Student: The target is 3-isopropylmalate dehydratase from Aquificaceae: MKVKGDVVKEILEELKSLPFVEEVYITSPREGADVGLLIKGRGKASERIHDINTAVNSVATSSDNPEEWVFVSWEWEEVEGR

The starting antibody Fv, numbered sequentially along each chain, is: VH: QVQLQESGPGLVAPSQSLSITCTVSGFPLDISHFNWVRQPPGKGLEWLGMINVGGKTFYNSALKSRLSISKDNSKSQVFLKMNSLHTDDTARYYCARLIGRYLDYWGQGTTVTVSS VL: DIVLTQSPASLSASVGETVTITCRASGNVNNYLAWYQQKQGKSPQLLVYYASNLADGVPSRFSGSGSGTQYSLKINSLQPDDFGSYYCQHLVNGPTFGGGTKLEIK

Structure prediction before any mutation:
């Protein structure tokens, strides 16, 4: 059985694999979520929301045991890339 | 504007299979999880299963052997198949979107009657 | 698995009255409890999430409360549009629903 920390680690790895993501920080969760994330990267939020949600949700609810699911609240901060 | 709409066969004979399609508009299919829920006449709601954003499926354990959920992201469609129908499978069948731990958008539902 | 038991199974009330319906969980659900309204012939609609948060567009005469294993939905000053069925829900191995409460006009 995966623990919450293992699921969060996989989410961070998935997000960091996105070409436009520069940094990801763990933050306080909002509105009954299990974990909060601050995602910094290139582009406007409206252009990135689809890929971010796909990356998060494909890991967050991947377990055959729904008790292992991790619900995430995340925020986006646009930064200039290198 | 988000919309979910189910379409199904209406009347099906016992022992046959049921196929229902949920057509989704107003948001991309590949960023949300989708659920099937049914409601027999005059009775409560029963969750059937879910397909997550990545295509992995989860089923109500009592019905798992008879259910198959799939999706086609390019057509914005989610599919439910149920085999070996009984008259007790007569119900209104809904698709619904999961956000967090809750179902925020529901289709209108489609009624399936299982009868000879 | 968590079992949700709603009470009462049905009740009759008049426009203007205040009603409370309850949902008891067989184990602690940690406020991960939602309420849905289903009007006759319509699909369910989310009313309350996380025990007490109103969904968008839900009138303030609805309120959810509770913690642990006991939760309630209160409807103040009933309107004609409030009659129908109400379901509580928790997510464990997929969404699990209570048996429902039918609210009928007296």
């Amino acid at each position: 059985m995966k623990v919450k920390g293992d699921v969060v680690k996989e989410i961070l790895e998935e997000l960091k694999s996105l070409p436009f993501v520069e940094e990801v920080y763990i933050t306080s969760p909002r509105e009954g979520a299990d974990v909060g994330l601050l995602i910094k990267g290139r582009g406007k939020a409206s252009e990135r929301i689809h890929d971010i949600n796909t990356a998060v949700n494909s890991v967050a609810t991947s377990s055959d045991n729904p008790e292992e699911w991790v619900f995430v609240s995340w925020e986006w901060e646009e930064v200039e890339g290198r | 504007q988000v919309q979910l709409q189910e379409s199904g066969p209406g009347l099906v004979a016992p022992s046959q299979s049921l196929s229902i399609t949920c057509t989704v508009s107003g948001f991309p299919l590949d960023i949300s999880h989708f659920n099937w829920v049914r409601q027999p006449p005059g009775k409560g709601l029963e969750w059937l299963g879910m397909i997550n954003v990545g295509g992995k499926t989860f089923y109500n354990s009592a019905l798992k052997s008879r259910l198959s959920i799939s999706k086609d992201n390019s057509k914005s469609q989610v599919f439910l198949k149920m085999n070996s129908l009984h008259t007790d499978d007569t119900a209104r069948y809904y698709c619904a979107r999961l956000i967090g731990r809750y179902l925020d958008y529901w289709g209108q539902g489609t009624t399936v009657t299982v009868s000879s | 698995d968590i079992v949700l038991t709603q009470s009462p199974a049905s009740l009759s009330a008049s426009v203007g009255e205040t009603v409370t319906i309850t949902c008891r969980a067989s184990g602690n659900v940690n406020n991960y409890l939602a309420w849905y309204q289903q009007k006759q012939g319509k699909s369910p609609q989310l009313l309350v999430y996380y025990a007490s948060n109103l969904a968008d567009g839900v009138p303030s005469r609805f309120s959810g409360s509770g913690s642990g294993t006991q939760y309630s939905l209160k409807i103040n000053s009933l309107q004609p549009d409030d009659f129908g069925s109400y379901y509580c829900q928790h997510l464990v191995n997929g969404p699990t629903f209570g048996g429902g409460t039918k609210l009928e006009i007296k």

Tutor: Every structure and effect on binding here is a computational prediction, not a measurement.

Student: The first candidate is heavy-chain Pro28Tyr + light-chain Tyr32Leu. The proline rests on target His50 and the tyrosine on target Gly32. Does this make the binder stickier?

Tutor: No, it is predicted to be about equally sticky, so the starting design remains the incumbent. Tyr28 reaches target Ile49 as well as His50, while Leu32 has no steady contact. Gain and loss may cancel.

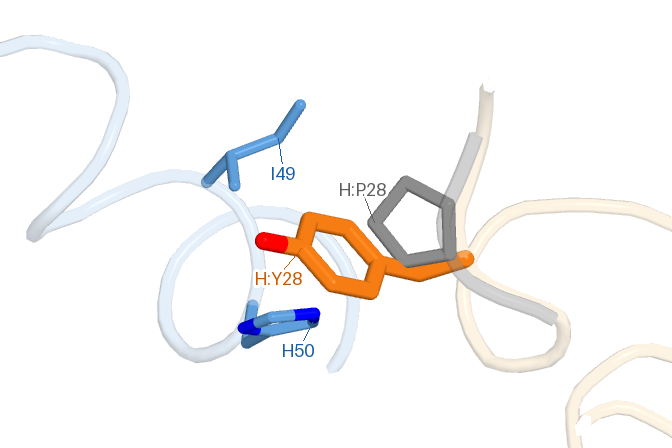
Heavy-chain Pro28Tyr by target Ile49 and His50, with the old binder laid onto the new pose, the old side chain gray, the new orange and target residues blue. Each close-up shows one of several predicted models, with close polar atoms joined by dashes; the text follows the consensus of the predictions, so the two can differ.

Student: What would you expect from heavy-chain Val53Arg + Gly100Val? Val53 lies against target Asn57, and Gly100 grazes target Phe71.

Tutor: Probably much weaker binding, with no reliable pose predicted. Arginine may be too long beside the target helix, or branched valine may strain CDR-H3.

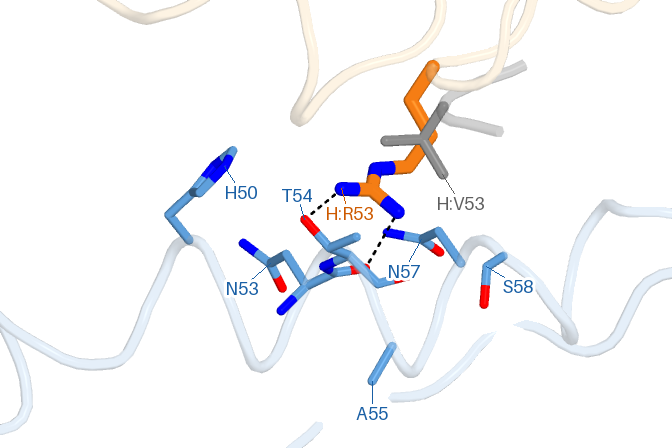
Heavy-chain Val53Arg near target Asn53, Thr54 and Asn57.

Student: Heavy-chain Lys56 hydrogen-bonds to the backbone of target Ser62 and forms a salt bridge with Asp64; light-chain Leu91 has no steady contact. Is heavy-chain Lys56Leu + light-chain Leu91Gln a downgrade?

Tutor: Yes, a large predicted downgrade, and the pose is uncertain. Leucine can make neither of lysine's polar bonds, a plausible cost, though the glutamine may contribute.

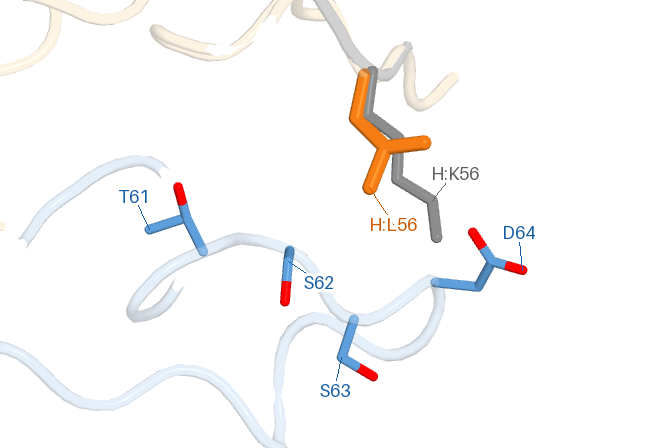
Heavy-chain Lys56Leu laid onto the earlier pose, near target Ser62 and Asp64.

Student: Does heavy-chain Asp30Gly + Val53Pro + Lys56Gln hurt binding? Asp30 hydrogen-bonds to target His50, Val53 touches target Asn57, and Lys56 pairs with target Asp64.

Tutor: Yes, it is predicted to hurt, leaving no dependable pose. Glycine has no side chain to offer the histidine and glutamine has no charge for a salt bridge, which could explain it whatever the proline does.

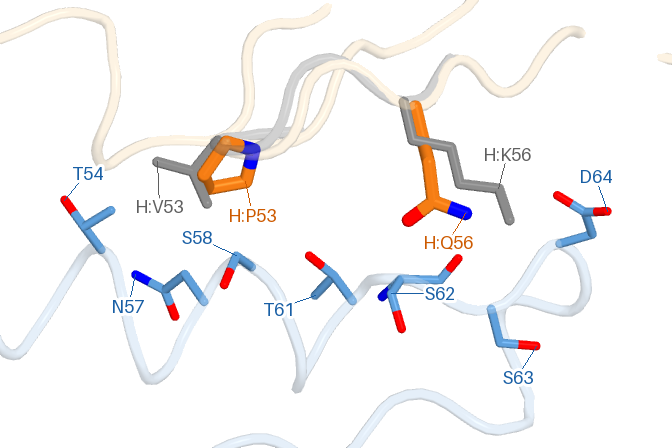
Heavy-chain Lys56Gln and Val53Pro laid onto the earlier pose, near target Asn57, Ser62 and Asp64.

Student: How does heavy-chain Gly100Asn + Arg101Phe change binding? Gly100 skims target Phe71, while Arg101 leans on that ring and forms a salt bridge with target Asp34.

Tutor: It sharply erodes predicted binding, and the pose is unresolved. Phenylalanine could still pack but cannot pair with aspartate, so the missing charge is one suspect.

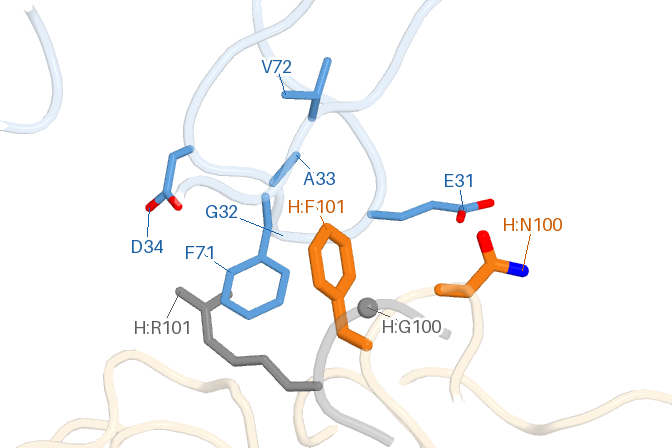
Heavy-chain Arg101Phe and Gly100Asn near target Asp34 and Phe71.

Student: Does heavy-chain Asn52Ser + Arg101Lys + light-chain Leu91Asn make it stickier? Asn52 bonds to the backbone of target Thr61, Arg101 meets target Asp34 and Phe71, and Leu91 has no stable partner.

Tutor: No, far less sticky by prediction, with no trustworthy pose. Lysine keeps the charge, so arginine's flat guanidinium group may matter too. Alternatively, serine may be too short, or asparagine too polar.

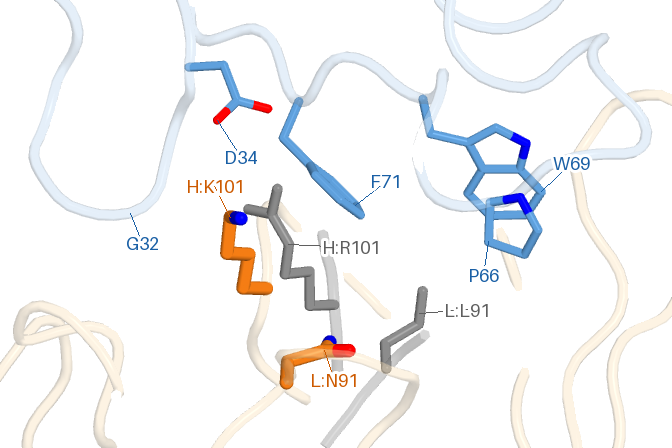
Heavy-chain Arg101Lys and light-chain Leu91Asn near target Asp34, Trp69 and Phe71.

Student: What should heavy-chain Phe58Trp + Arg101Leu do? Phe58 sits against target Ser63, Asp64 and Trp69, and Arg101 holds target Asp34.

Tutor: Probably weaken binding greatly; no convincing pose emerges. Leucine cannot form the salt bridge, and tryptophan may crowd the target loop.

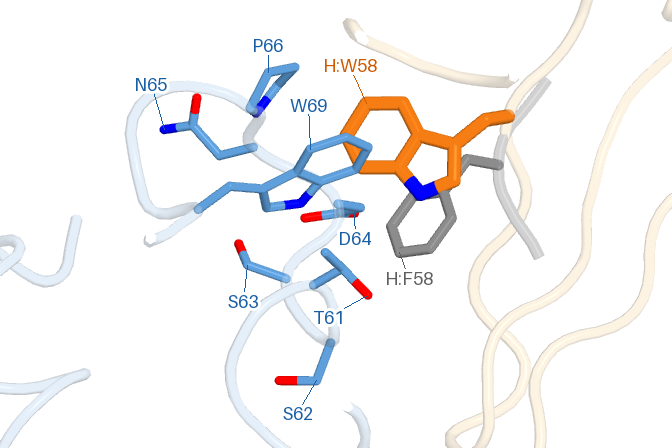
Heavy-chain Phe58Trp near target Ser63, Asp64 and Trp69.

Student: Should heavy-chain Ser32Asn + Gly100Phe count as a downgrade? Ser32 has no lasting contact, and Gly100 only brushes target Phe71.

Tutor: No, it is a large predicted upgrade and becomes the incumbent. Phe100 packs against target Gly32, Ala33, Phe71 and Ser73. The backbone of heavy-chain Ile31 gains a bond to target Asn57, and light-chain Asn53 meets target Glu31. The ring probably covers surface that glycine leaves bare, though Asn32, still without contact, could help by shaping its loop.

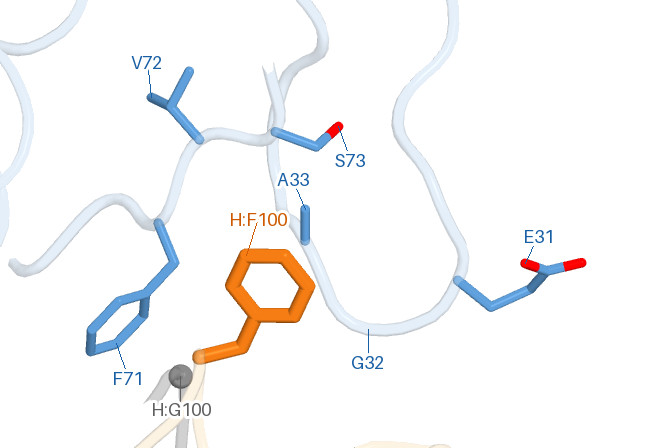
Heavy-chain Gly100Phe among target Gly32, Ala33, Phe71 and Ser73.

Student: In this incumbent, heavy-chain Leu98 touches target Phe71, and light-chain framework residue Tyr49 grazes target Glu31. Does heavy-chain Leu98Val + light-chain Tyr49Gly hurt?

Tutor: Yes, predicted binding suffers badly. Neither smaller residue keeps a steady contact, and heavy-chain Ile31 loses target His50, Thr54 and Asn57. Removing bulk may let the whole interface shift.

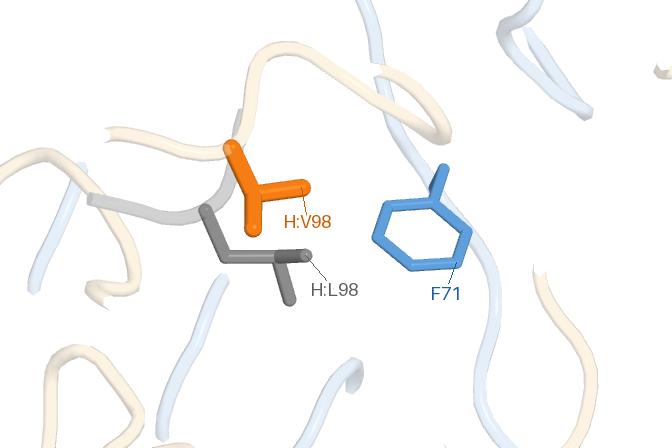
Heavy-chain Leu98Val beside target Phe71.

Student: How about heavy-chain His33Tyr + Phe100Trp + light-chain Leu91Trp? On the target, His33 touches Asn57 and Thr61, Phe100 covers the patch around Phe71, and Leu91 now meets Trp69.

Tutor: It erodes predicted binding. Yet Tyr33 hydrogen-bonds to target Asn57 and Thr61, Trp100 reaches target Arg30 and the Val72 backbone, and Trp91 adds target Phe71. Heavy-chain Asn52 and Lys56 each lose a hydrogen bond, but the contacts do not clearly explain the decline.

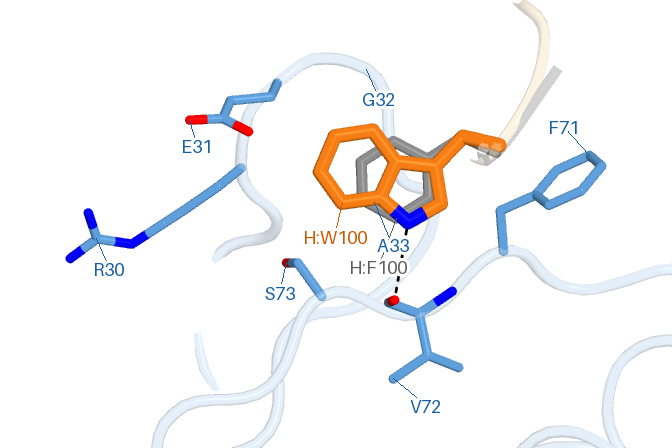
Heavy-chain Phe100Trp near target Arg30, Phe71 and Val72.

Student: Is heavy-chain His33Pro + Asn52Asp + light-chain Asn53Arg stickier? His33 rests on target Asn57 and Thr61, Asn52 bonds to that threonine, and Asn53 touches target Glu31.

Tutor: No, it is modelled as far less sticky. Arg53 gains a salt bridge with target Glu31, but Pro33 loses contact and Asp52 hardly reaches target Thr61 or Trp69. Aspartate lacks asparagine's hydrogen-bond donor, and loosening the hold on the threonine may outweigh the new bridge.

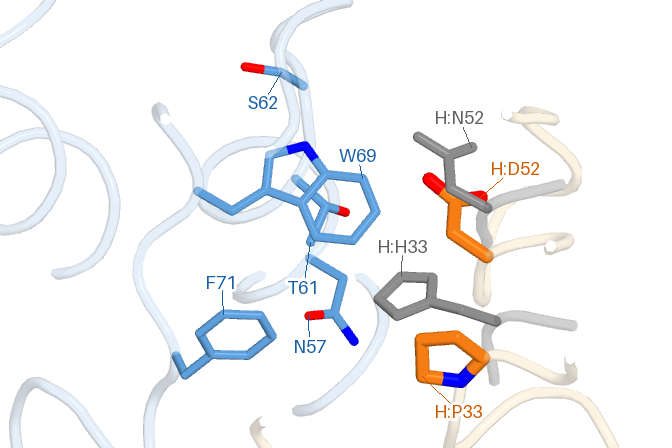
Heavy-chain Asn52Asp and His33Pro near target Asn57, Thr61 and Trp69.

Student: What do you expect of heavy-chain Ile31Tyr + Phe58Tyr? Ile31 packs against target His50, Asn53 and Thr54, and Phe58 against target Ser63, Asp64 and Trp69.

Tutor: Probably much weaker binding. Tyr58 bonds to the backbone at target Thr61 and Ser63, but Tyr31 loses target Thr54, heavy-chain Asn52 drops a bond to Thr61, and light-chain Leu91 leaves target Trp69. Either larger side chain might disturb a close fit.

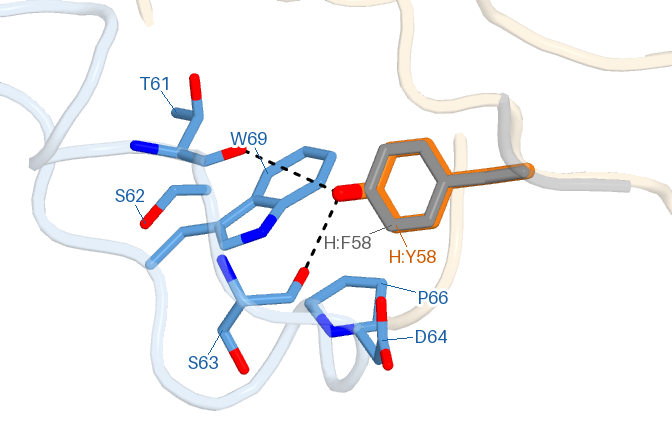
Heavy-chain Phe58Tyr near target Thr61, Ser63 and Trp69.

Student: Is heavy-chain Asp30Phe + light-chain Tyr32Ile a downgrade? Asp30 bonds to target His50, while Tyr32 touches target Gly32 and bonds to Asp34.

Tutor: Yes, a predicted downgrade. Phe30 only packs on the histidine, Ile32 loses contact, and heavy-chain Ile31 gives up much of its hold on the helix. Trading hydrogen bonds for nonpolar side chains seems to suit these polar partners poorly.

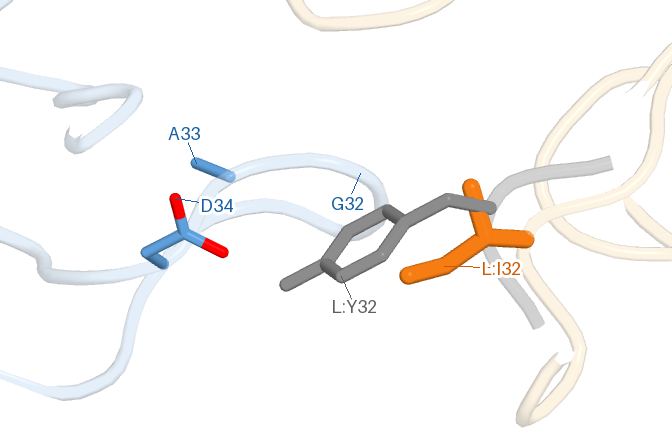
Light-chain Tyr32Ile near target Gly32, Ala33 and Asp34.

Student: Does heavy-chain Asn52Asp + Leu98Ile + light-chain Asn93Arg hurt? On the target, Asn52 bonds to Thr61, Leu98 touches Phe71, and Asn93 brushes Pro66 and Glu67.

Tutor: Yes, severely by prediction, and the pose becomes unreliable. Asp52 again removes a donor and brings negative charge to an acidic surface, though the other edits may share the blame.

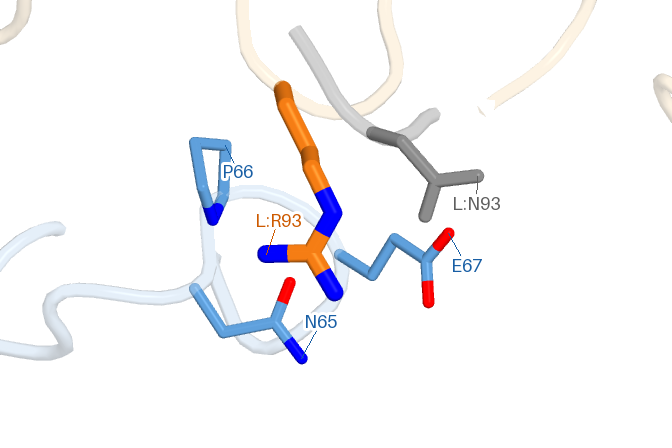
Light-chain Asn93Arg near target Asn65, Pro66 and Glu67.

Student: How does heavy-chain Tyr102Glu + light-chain Val92Thr affect binding? Tyr102 lies on target Gly32, and Val92 on target Glu67.

Tutor: It erodes binding in the model. Glu102 has no steady contact, Thr92 just skims target Pro66 and Glu67, and heavy-chain Leu98 loses target Phe71. Target Glu31 and Asp34 may repel the glutamate.

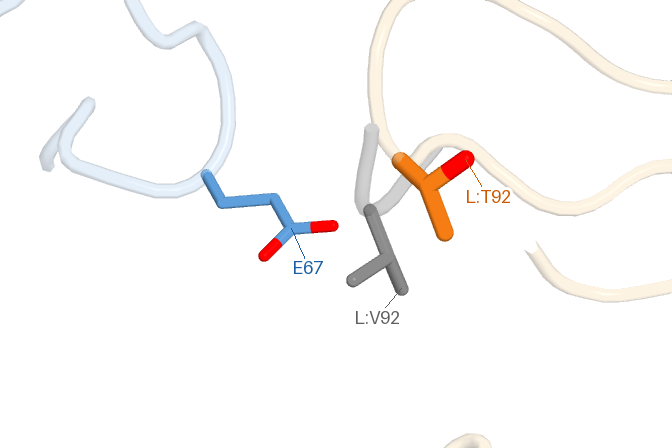
Light-chain Val92Thr beside target Glu67.

Student: Does heavy-chain Tyr102Arg + light-chain Leu91Phe make it stickier? Tyr102 touches target Gly32, and Leu91 target Trp69.

Tutor: Yes, it is predicted to be stickier and becomes the incumbent. Arg102 forms a salt bridge with target Glu31 and bonds to its backbone, while Phe91 spans target Trp69 and Phe71. Heavy-chain Asn52 and Lys56 each lose a hydrogen bond, but complementary charge, aromatic packing or both apparently compensate.

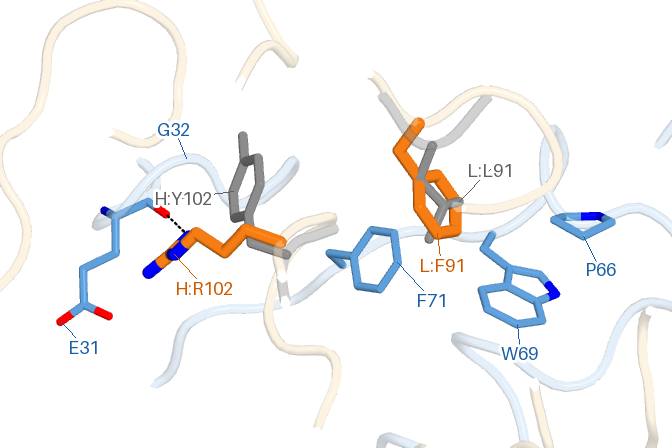
Light-chain Leu91Phe and heavy-chain Tyr102Arg near target Glu31, Trp69 and Phe71.

Student: What would heavy-chain Asp30Tyr + Val53Ile + Arg101Asn do? On the target, Asp30 bonds to His50, Val53 touches Asn57, and Arg101 meets Asp34 and Phe71.

Tutor: Probably weaken binding a great deal. Ile53 adds target Asn53, but Tyr30 loses the histidine, and Asn101 keeps the phenylalanine without the salt bridge. Those lost polar bonds are the likely cost.

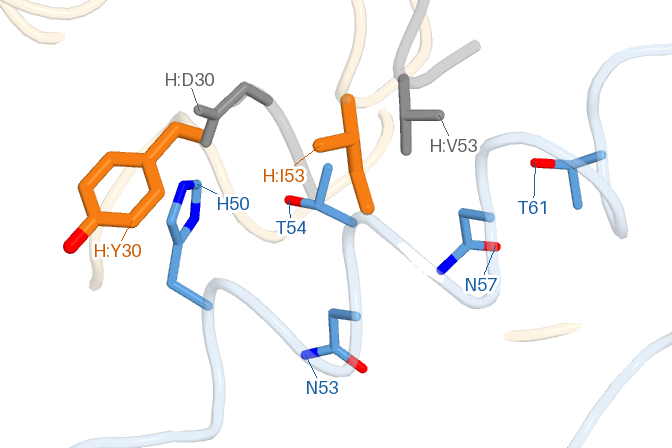
Heavy-chain Val53Ile and Asp30Tyr near target His50, Asn53 and Asn57.

Student: Is heavy-chain Val53Pro + Ile99Tyr + light-chain Val92Ser a downgrade? Val53 rests on target Asn57, Ile99 has no steady contact, and Val92 touches target Glu67.

Tutor: No, it is a predicted upgrade and the new incumbent. Pro53 keeps target Asn57, Ser92 makes only slight contact, and Tyr99 packs against and hydrogen-bonds to target Glu31. Heavy-chain Arg102 loses its salt bridge there, while heavy-chain Lys56 regains its bond to target Ser62. Tyrosine's reach may help, though no edit is isolated. Proline's presence here suggests the earlier Val53Pro candidate suffered from its other edits.

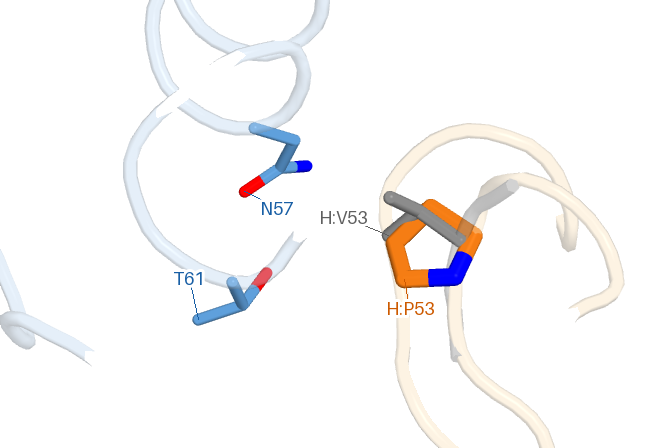
Heavy-chain Val53Pro near target Asn57 and Thr61.

Student: Which design is best overall?

Tutor: This last one, with a confidently modelled interface and far better predicted binding than the start. It carries heavy-chain Ser32Asn + Val53Pro + Ile99Tyr + Gly100Phe + Tyr102Arg and light-chain Leu91Phe + Val92Ser: VH: QVQLQESGPGLVAPSQSLSITCTVSGFPLDINHFNWVRQPPGKGLEWLGMINPGGKTFYNSALKSRLSISKDNSKSQVFLKMNSLHTDDTARYYCARLYFRRLDYWGQGTTVTVSS VL: DIVLTQSPASLSASVGETVTITCRASGNVNNYLAWYQQKQGKSPQLLVYYASNLADGVPSRFSGSGSGTQYSLKINSLQPDDFGSYYCQHFSNGPTFGGGTKLEIK

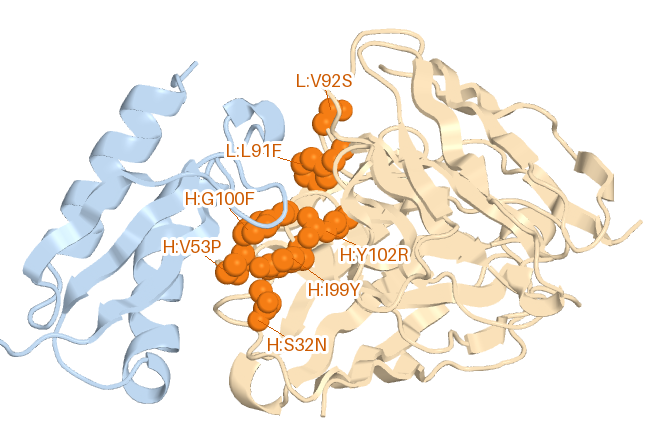
The final complex, target pale blue and binder pale orange, with side chains that differ from the start as orange spheres.

Student: What does this target want from a binder?

Tutor: The predictions favor nonpolar packing around target Trp69 and Phe71, from phenylalanines at heavy-chain 58 and 100 and light-chain 91, plus heavy-chain Leu98. They also favor positive charges and hydrogen-bond donors facing its acidic loops: heavy-chain Arg101 and light-chain Tyr32 at target Asp34, heavy-chain Lys56 at target Asp64, and heavy-chain Tyr99 and Arg102 at target Glu31.

Along the target helix, they favor heavy-chain Asp30 bonding to His50, heavy-chain Ile31 packing beside it, a compact residue at heavy-chain 53 against Asn57, and heavy-chain His33 and Asn52 bonding to Thr61.

They disfavor replacing heavy-chain Arg101, even with lysine, removing the charge of heavy-chain Lys56, putting acids at heavy-chain 52 or 102, and enlarging those phenylalanines to tryptophan. Since every candidate combines edits, each preference is an inference, and extra contacts alone do not guarantee better predicted binding.